# Interface replacements in a minibinder against a YdhG-like domain-containing protein

A loop tryptophan was the most distinctive residue of the site on the target, a bacterial YdhG-like domain-containing protein. The binder was a 92-residue minibinder. All structures and binding outcomes described here were computed, and none was measured.

Target sequence: MTELLATLDHPHKAGIERLRALILGLDRRITEAIKWNAPSFRLDDHFATFRLYPPKNIQLILHTGATAKSNTRAFAIDDPEGLLAWPASDRCVLTLASAEELASHEAAVLGIVRQWIAQL

Starting binder sequence: GIRLRLFPGDPIMPNLEFEDSKGNVSDSNGEIKDFEFKDEEAIKDAEKAASVAYKMMKAAYADEDPKIVEENAESAKAMILHVAEKARKRLQ

Folding the sequences together gives this model.
């Protein structure tokens, strides 16, 4: 994990590293690994994974893991600041333009991730 | 050269596989390992693979939302180009 981040050539690297630290701080049971050639976070299965390319912004995909789940799972997330896009009912993309936008929305971002984890 | 395979599945996080001429395999389900590109020709082959990945993604997920497919196809292409650029810097 840290080796990939140490060599990461991304204009928003500092924001990515900050968001990583915030996610790991939510629950001591959260572990991290490289999945999909990006930092990814796991409880029972992976639930959040960065999308690093193209390196235009900071993107975190909230999902239900590497293995397809067999039910019609729908997540209900309060997103008052409009940070999420929903390609499916069990999958969303959190986008931040920069580390500065992350800093301005830290509580909202953490609130989104907490809600996601609670509904896994 | 480098062989590229797409394993269709989740259109948001597809699994791409890379195989070098020695049969070493790396995939996007983990960390893409360094391919030891020996020369500029091999790097050019990897850059061409990026365009192939884009086209493969667009074809494999043609029935999905075009905006989602475009974003993910562009992401896969950009990832492969990034790997190639890192390799070029090591040759210099």

In the starting model, binder loops met that tryptophan, W36, along with target N37, I61 and R91, while binder helix 2 ran past target P87, R51 and Y53. Each step made replacements in the template, meaning the best binder so far.

Step 1. I32Y/A78L/M79R changed loop residue I32, which contacted target N37, and two helix 2 residues: A78, against target Y53 and P54, and M79, against target N37 and Y53. With these replacements, predicted binding got worse, and the template was kept. The variant could not be placed reliably. All three side chains grew, so crowding was plausible, but none could be singled out.

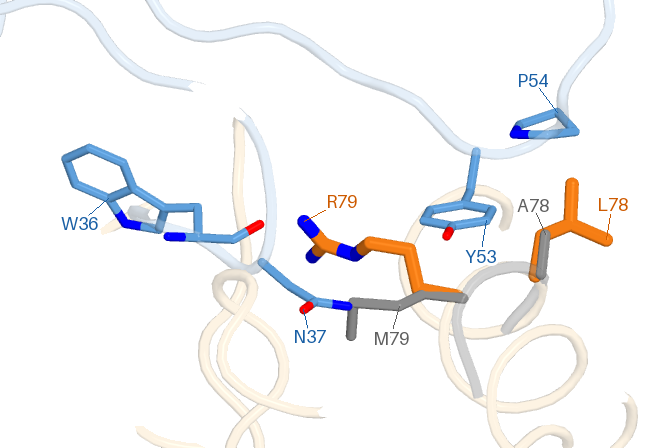
M79R and A78L are laid onto the template's pose near target W36, N37, Y53 and P54, with old side chains gray, new ones orange and target residues blue. Each close-up shows one of several predicted models, with close polar atoms joined by dashes; the text goes by what most predictions agree on, which may be fewer bonds.

Step 2. S28D/E74Q/S75P replaced loop residue S28, whose backbone hydrogen-bonded to that of target W36, and helix 2 residues E74, which grazed target P54, and S75, which contacted target R51 and Y53. Owing to this set, the modelled interaction was undermined, and the template stood. No dependable complex emerged. Proline may have distorted the helix, although its effect was not isolated.

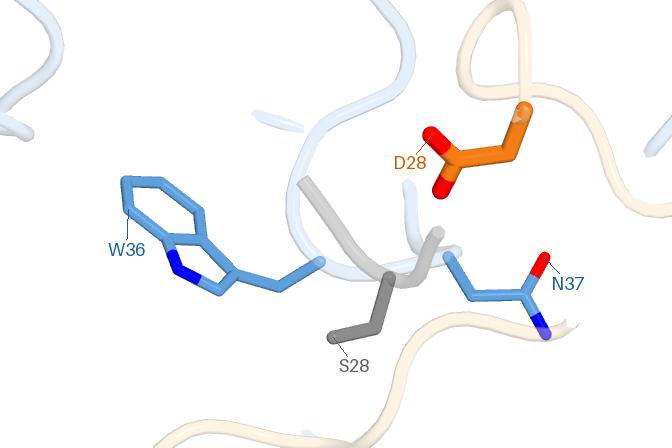
S28D is laid onto the template's pose beside target W36 and N37.

Step 3. S75V changed only the helix 2 serine that rested on target R51 and hydrogen-bonded to the backbone of target Y53. Relative to the template, the prediction was worse, and valine was not retained. The binding geometry was uncertain. Valine lacks a hydroxyl and branches near the backbone, suggesting that this position preferred a small polar residue.

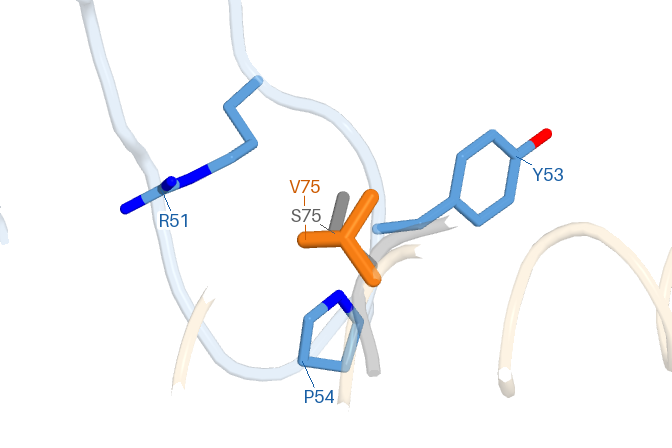
S75V is shown with target R51, Y53 and P54.

Step 4. S28T added a methyl group to the loop serine that shared a backbone hydrogen bond with target W36. On assessment, it appeared to help predicted binding, and the variant became the template. T28 kept the bond and now also lay against W36. Binder P14 gained packing and a backbone hydrogen bond with the same tryptophan, and binder N29 bonded to target K35, while binder G30 and I32 lost contacts with target N37. Fuller coverage of W36 probably outweighed those losses.

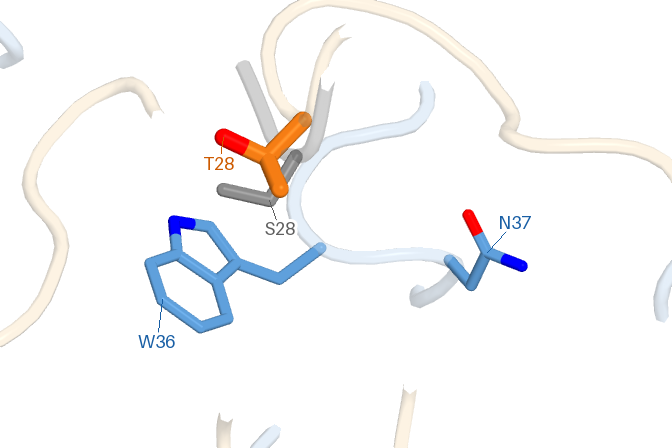
S28T is shown with target W36 and N37.

Step 5. D10Q/A78M/M79Y replaced the loop aspartate salt-bridged to target R91, together with helix 2 residues A78, on target Y53 and P54, and M79, on target W36, N37 and Y53. The change seemed to hurt predicted binding greatly and was dropped. The model found no trustworthy arrangement. Loss of the charge pair or added bulk near Y53 could each have contributed.

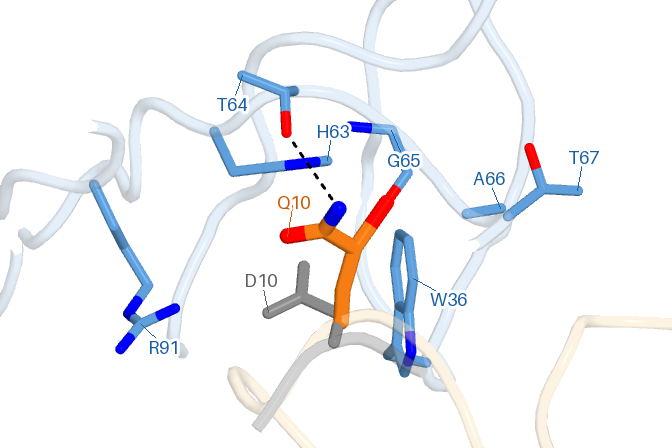
D10Q is shown with target residues including W36, H63 and R91.

Step 6. D10L/P14I/H82L put aliphatic side chains in place of loop residues D10, paired with target R91, and P14, against target W36, and of H82 in helix 2, against target Y53. For this combination, computed binding got far worse, leaving the template unchanged. New contacts could not be assigned. As in step 5, the acid facing R91 had been removed, a possible shared cause.

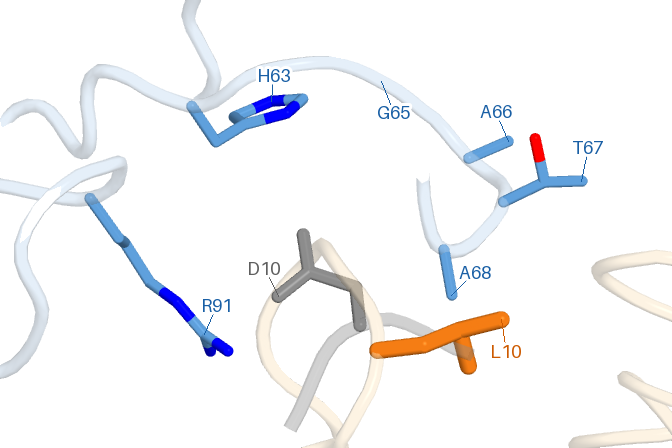
D10L is shown with target H63, R91 and nearby residues.

Step 7. I12L/E17R/N72S altered loop residue I12, which sat against target I61, P87 and R91; E17 in strand 2, which had no stable partner; and N72 in helix 2, hydrogen-bonded to target R51. As a result, the predicted interaction was reinforced, and all three were carried forward. L12 kept the old contacts and also reached target V93, S72 only brushed R51, and R17 remained unengaged. Binder N29 gained a backbone hydrogen bond to target K35. Leucine may have fitted the nonpolar patch better, but the gain belonged to the set.

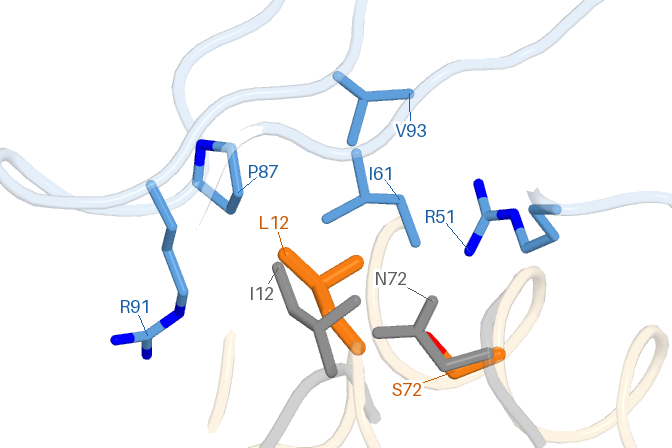
I12L and N72S are shown with target R51, I61, P87, R91 and V93.

Step 8. N29P/E64A changed two loop residues: N29, with its backbone hydrogen bond to target K35, and E64, with no lasting target contact. Compared with the template, the variant was predicted to bind better and took its place. The binder shifted: P29 made no steady contact, A64 settled on target P87, binder Y61 met target P87 and A88, and binder L16 formed a backbone hydrogen bond to target N37. Binder T28 lost its bond to target W36, and binder L12 and M13 left target V93 and T49, respectively. The new packing around P87 may have more than compensated.

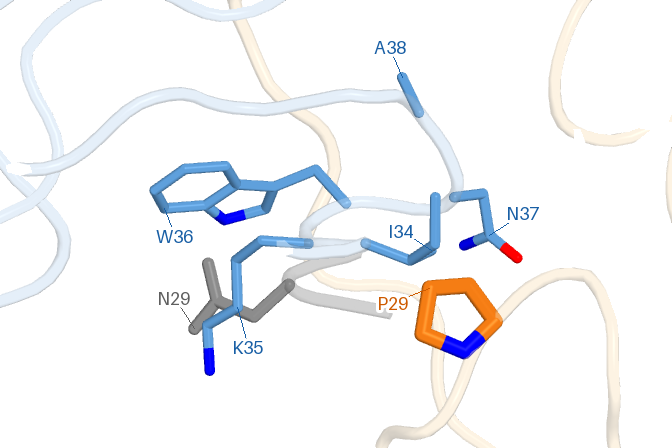
N29P is shown near target I34 through A38, with the old binder laid onto the new pose.

Step 9. N15D/K22N/A49L replaced loop residue N15, in slight contact with target W36, and two residues without steady target contacts, K22 in a loop and A49 in helix 1. The change seemed to help modelled binding and was adopted into the template. D15 now leaned on W36, while binder Y61 lost contact with target A88. Closer contact with the tryptophan was one possible reason, though indirect effects of the other replacements were not excluded.

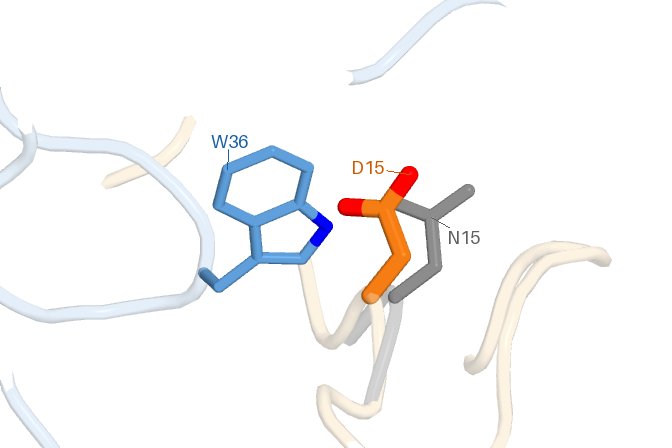
N15D is shown with target W36.

Step 10. R17Y/E71I/S72D changed strand 2 residue R17, near the like-charged target K35, and two helix 2 residues. E71 formed a salt bridge with target R51 and a hydrogen bond with target Q59, and S72 by now hydrogen-bonded to R51. Here, predicted binding got far worse, and the template was retained. No credible docking resulted. Removing the E71 interactions was a likely cost, which a new acid next door apparently did not offset.

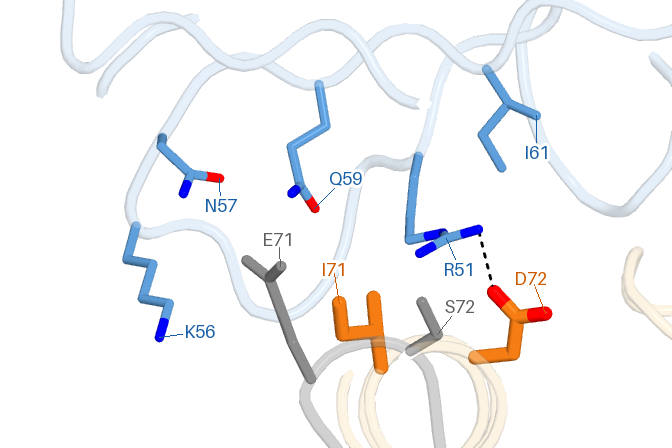
E71I and S72D are shown with target residues including R51 and Q59.

Step 11. L12W/L16Q/A64I enlarged loop residues L12, on target I61, P87 and R91, and A64, on target P87, and replaced L16 in strand 2, which had a backbone hydrogen bond to target N37. Because of these replacements, the computed interaction was severely undermined, and they were discarded. The binder's placement was unresolved. Larger side chains may have overfilled the space around P87.

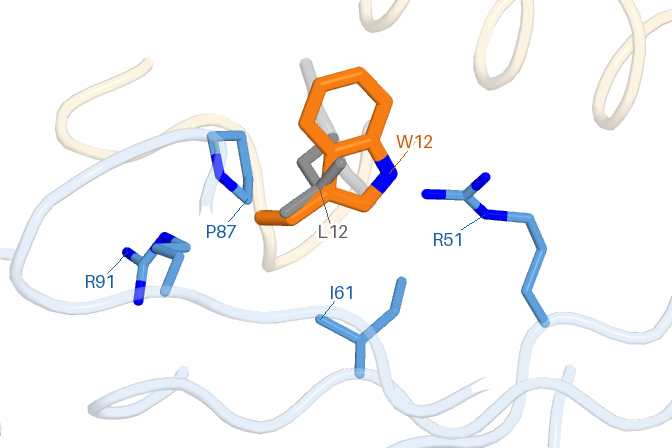
L12W is shown with target R51, I61, P87 and R91.

Step 12. D10E/L12I/K86Q lengthened the loop acid that lay on and salt-bridged target R91, restored isoleucine against target I61, P87 and R91, and replaced the helix 2 lysine bonded to target T7. Against the template, the prediction was far worse, so the set was not kept. In a shifted pose, E10 retained only the salt bridge, I12 touched target R91 and V93, and Q86 skimmed target T7 and D9. Binder Y61 left target P87 and R91, and binder A64 left P87. Preserving charge and hydrophobicity was apparently insufficient once this packing was lost.

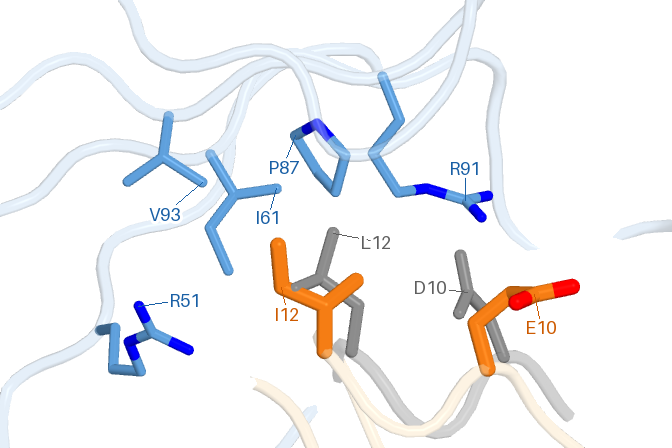
L12I and D10E are shown with target R51, I61, P87, R91 and V93.

Step 13. H82F exchanged the helix 2 histidine that both packed against and hydrogen-bonded to target Y53. On evaluation, it appeared to hurt predicted binding badly, and histidine stayed. F82 touched target D9, Y53 and P55 without the hydrogen bond, and binder K86 gained a salt bridge to D9. However, the binder moved, taking its Y61 and A64 off target P87. The histidine's polar ring may have helped hold the whole interface in register.

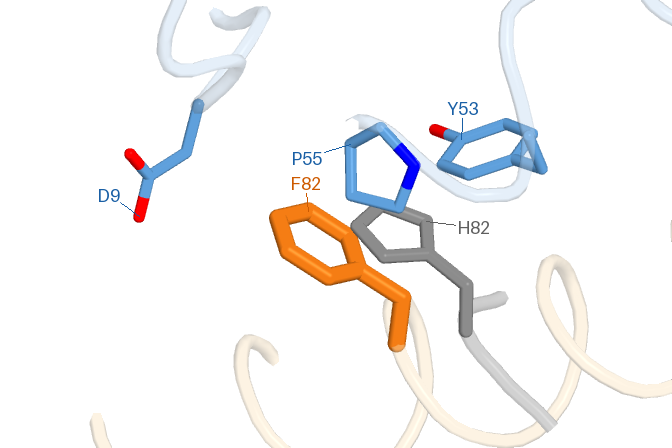
H82F is shown with target D9, Y53 and P55, with the old binder laid onto the new pose.

Step 14. L16E/A78G placed a charge at the strand 2 position with a backbone hydrogen bond to target N37 and removed the helix 2 methyl group resting on target Y53 and P54. The change seemed to hurt computed binding sharply and was rejected. The binder adopted a different pose, with E16 lacking a steady partner and G78 scarcely reaching Y53. Lost contacts at either position, or glycine's tendency to loosen helices, could have been responsible.

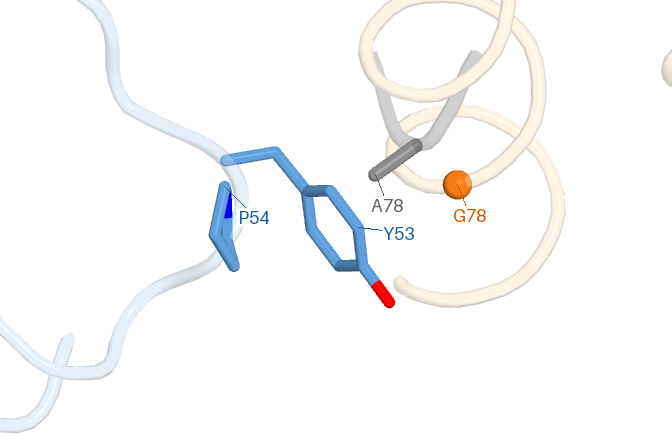
A78G is shown with target Y53 and P54.

Step 15. M13Q/R17N/I68A altered loop residue M13, among target W36, I61 and H63; R17 in strand 2, near target K35; and I68 in helix 2, on target A85 and P87. With this set, expected binding got far worse, and the template remained. Q13 kept W36 and H63 and hydrogen-bonded to the latter but lost I61, N17 had no stable contact, and A68 hardly reached P87. Binder Y61 and A64 also left P87. Reduced nonpolar packing probably outweighed relief of the like-charge pairing and new contacts with target T7 and D9.

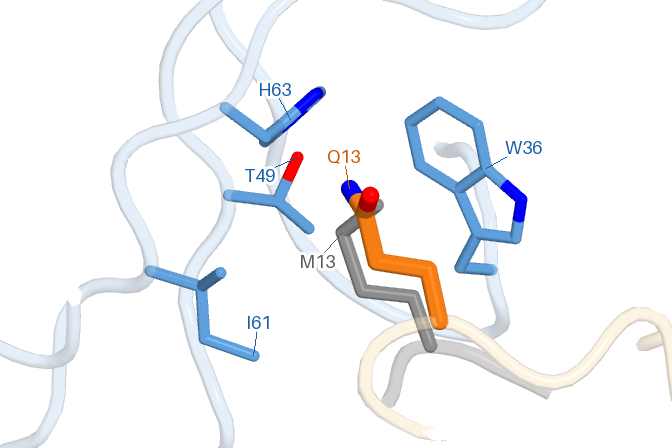
M13Q is shown with target W36, T49, I61 and H63.

Step 16. M13N/E71T shortened the loop methionine on target W36, I61 and H63 and the helix 2 glutamate bonded to target R51 and Q59. Due to this pair, the predicted interaction was strongly undermined, and neither was kept. N13 still touched W36 and hydrogen-bonded to it and H63, but no longer met I61, while T71 only grazed R51. Binder H82 and K86 gained contacts with target D9, and binder Y61 and A64 again lost their packing. The new hydrogen bonds seemed a poor substitute for nonpolar contact and a salt bridge.

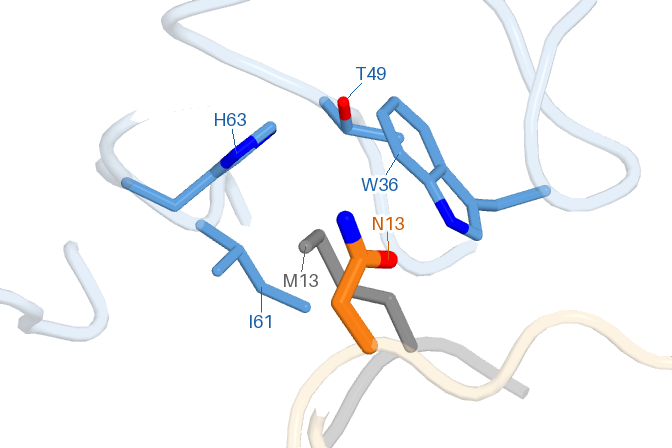
M13N is shown with target W36, T49, I61 and H63.

Step 17. L16F/I68E/S72Q replaced L16 in strand 2, backbone-bonded to target N37, and helix 2 residues I68, on target A85 and P87, and S72, bonded to target R51. Set beside the template, the variant was predicted to be far worse and was not adopted. F16 kept the backbone bond, E68 salt-bridged R51 while touching P87, and Q72 lay against R51 without the hydrogen bond. The pose shifted, adding contacts with target T49 and D9, but binder L12 left target I61 and P87, and binder D10 lost its packing on target R91. The new salt bridge may have come at the expense of that loop's fit.

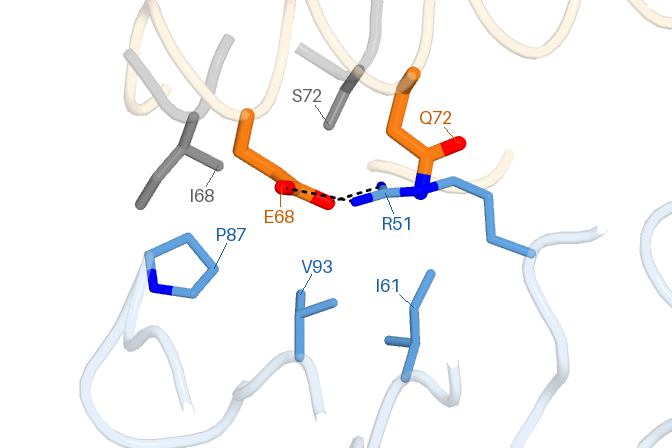
I68E and S72Q are shown with target R51, I61, P87 and V93, with the old binder laid onto the new pose.

The best design was the template from step 9, carrying I12L/N15D/E17R/K22N/S28T/N29P/A49L/E64A/N72S. It was predicted to bind far better than the start, and its interface was modelled with confidence.

Final binder sequence: GIRLRLFPGDPLMPDLRFEDSNGNVSDTPGEIKDFEFKDEEAIKDAEKLASVAYKMMKAAYADADPKIVEESAESAKAMILHVAEKARKRLQ

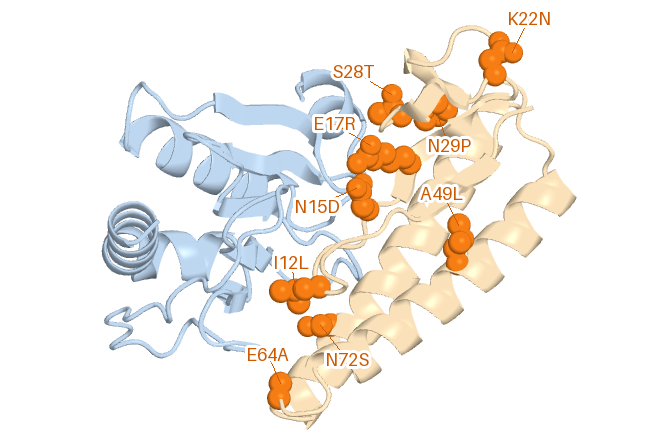
The final complex is shown with the target pale blue, the binder pale orange and side chains that differ from the start as orange spheres.

The predictions favored close nonpolar packing across target W36, I61 and P87, supplied by binder L12, M13, Y61, A64 and I68, with binder D15 also against the tryptophan. Around this patch, they favored acids at binder positions 10 and 71, facing target R91 and R51. Along helix 2, the preferred design had small residues at 72, 75 and 78 and methionine at 79, against target N37 and Y53.

Single replacements gave the firmest evidence, favoring threonine over serine at binder position 28, serine over valine at 75, and hydrogen-bonding histidine over phenylalanine at 82. The other preferences were inferred from grouped replacements. On that basis, the predictions argued against removing either acid, placing polar residues at binder position 13, adding bulk at 12 or 64, departing from alanine at 78, or gaining polar contacts at the cost of packing around target P87.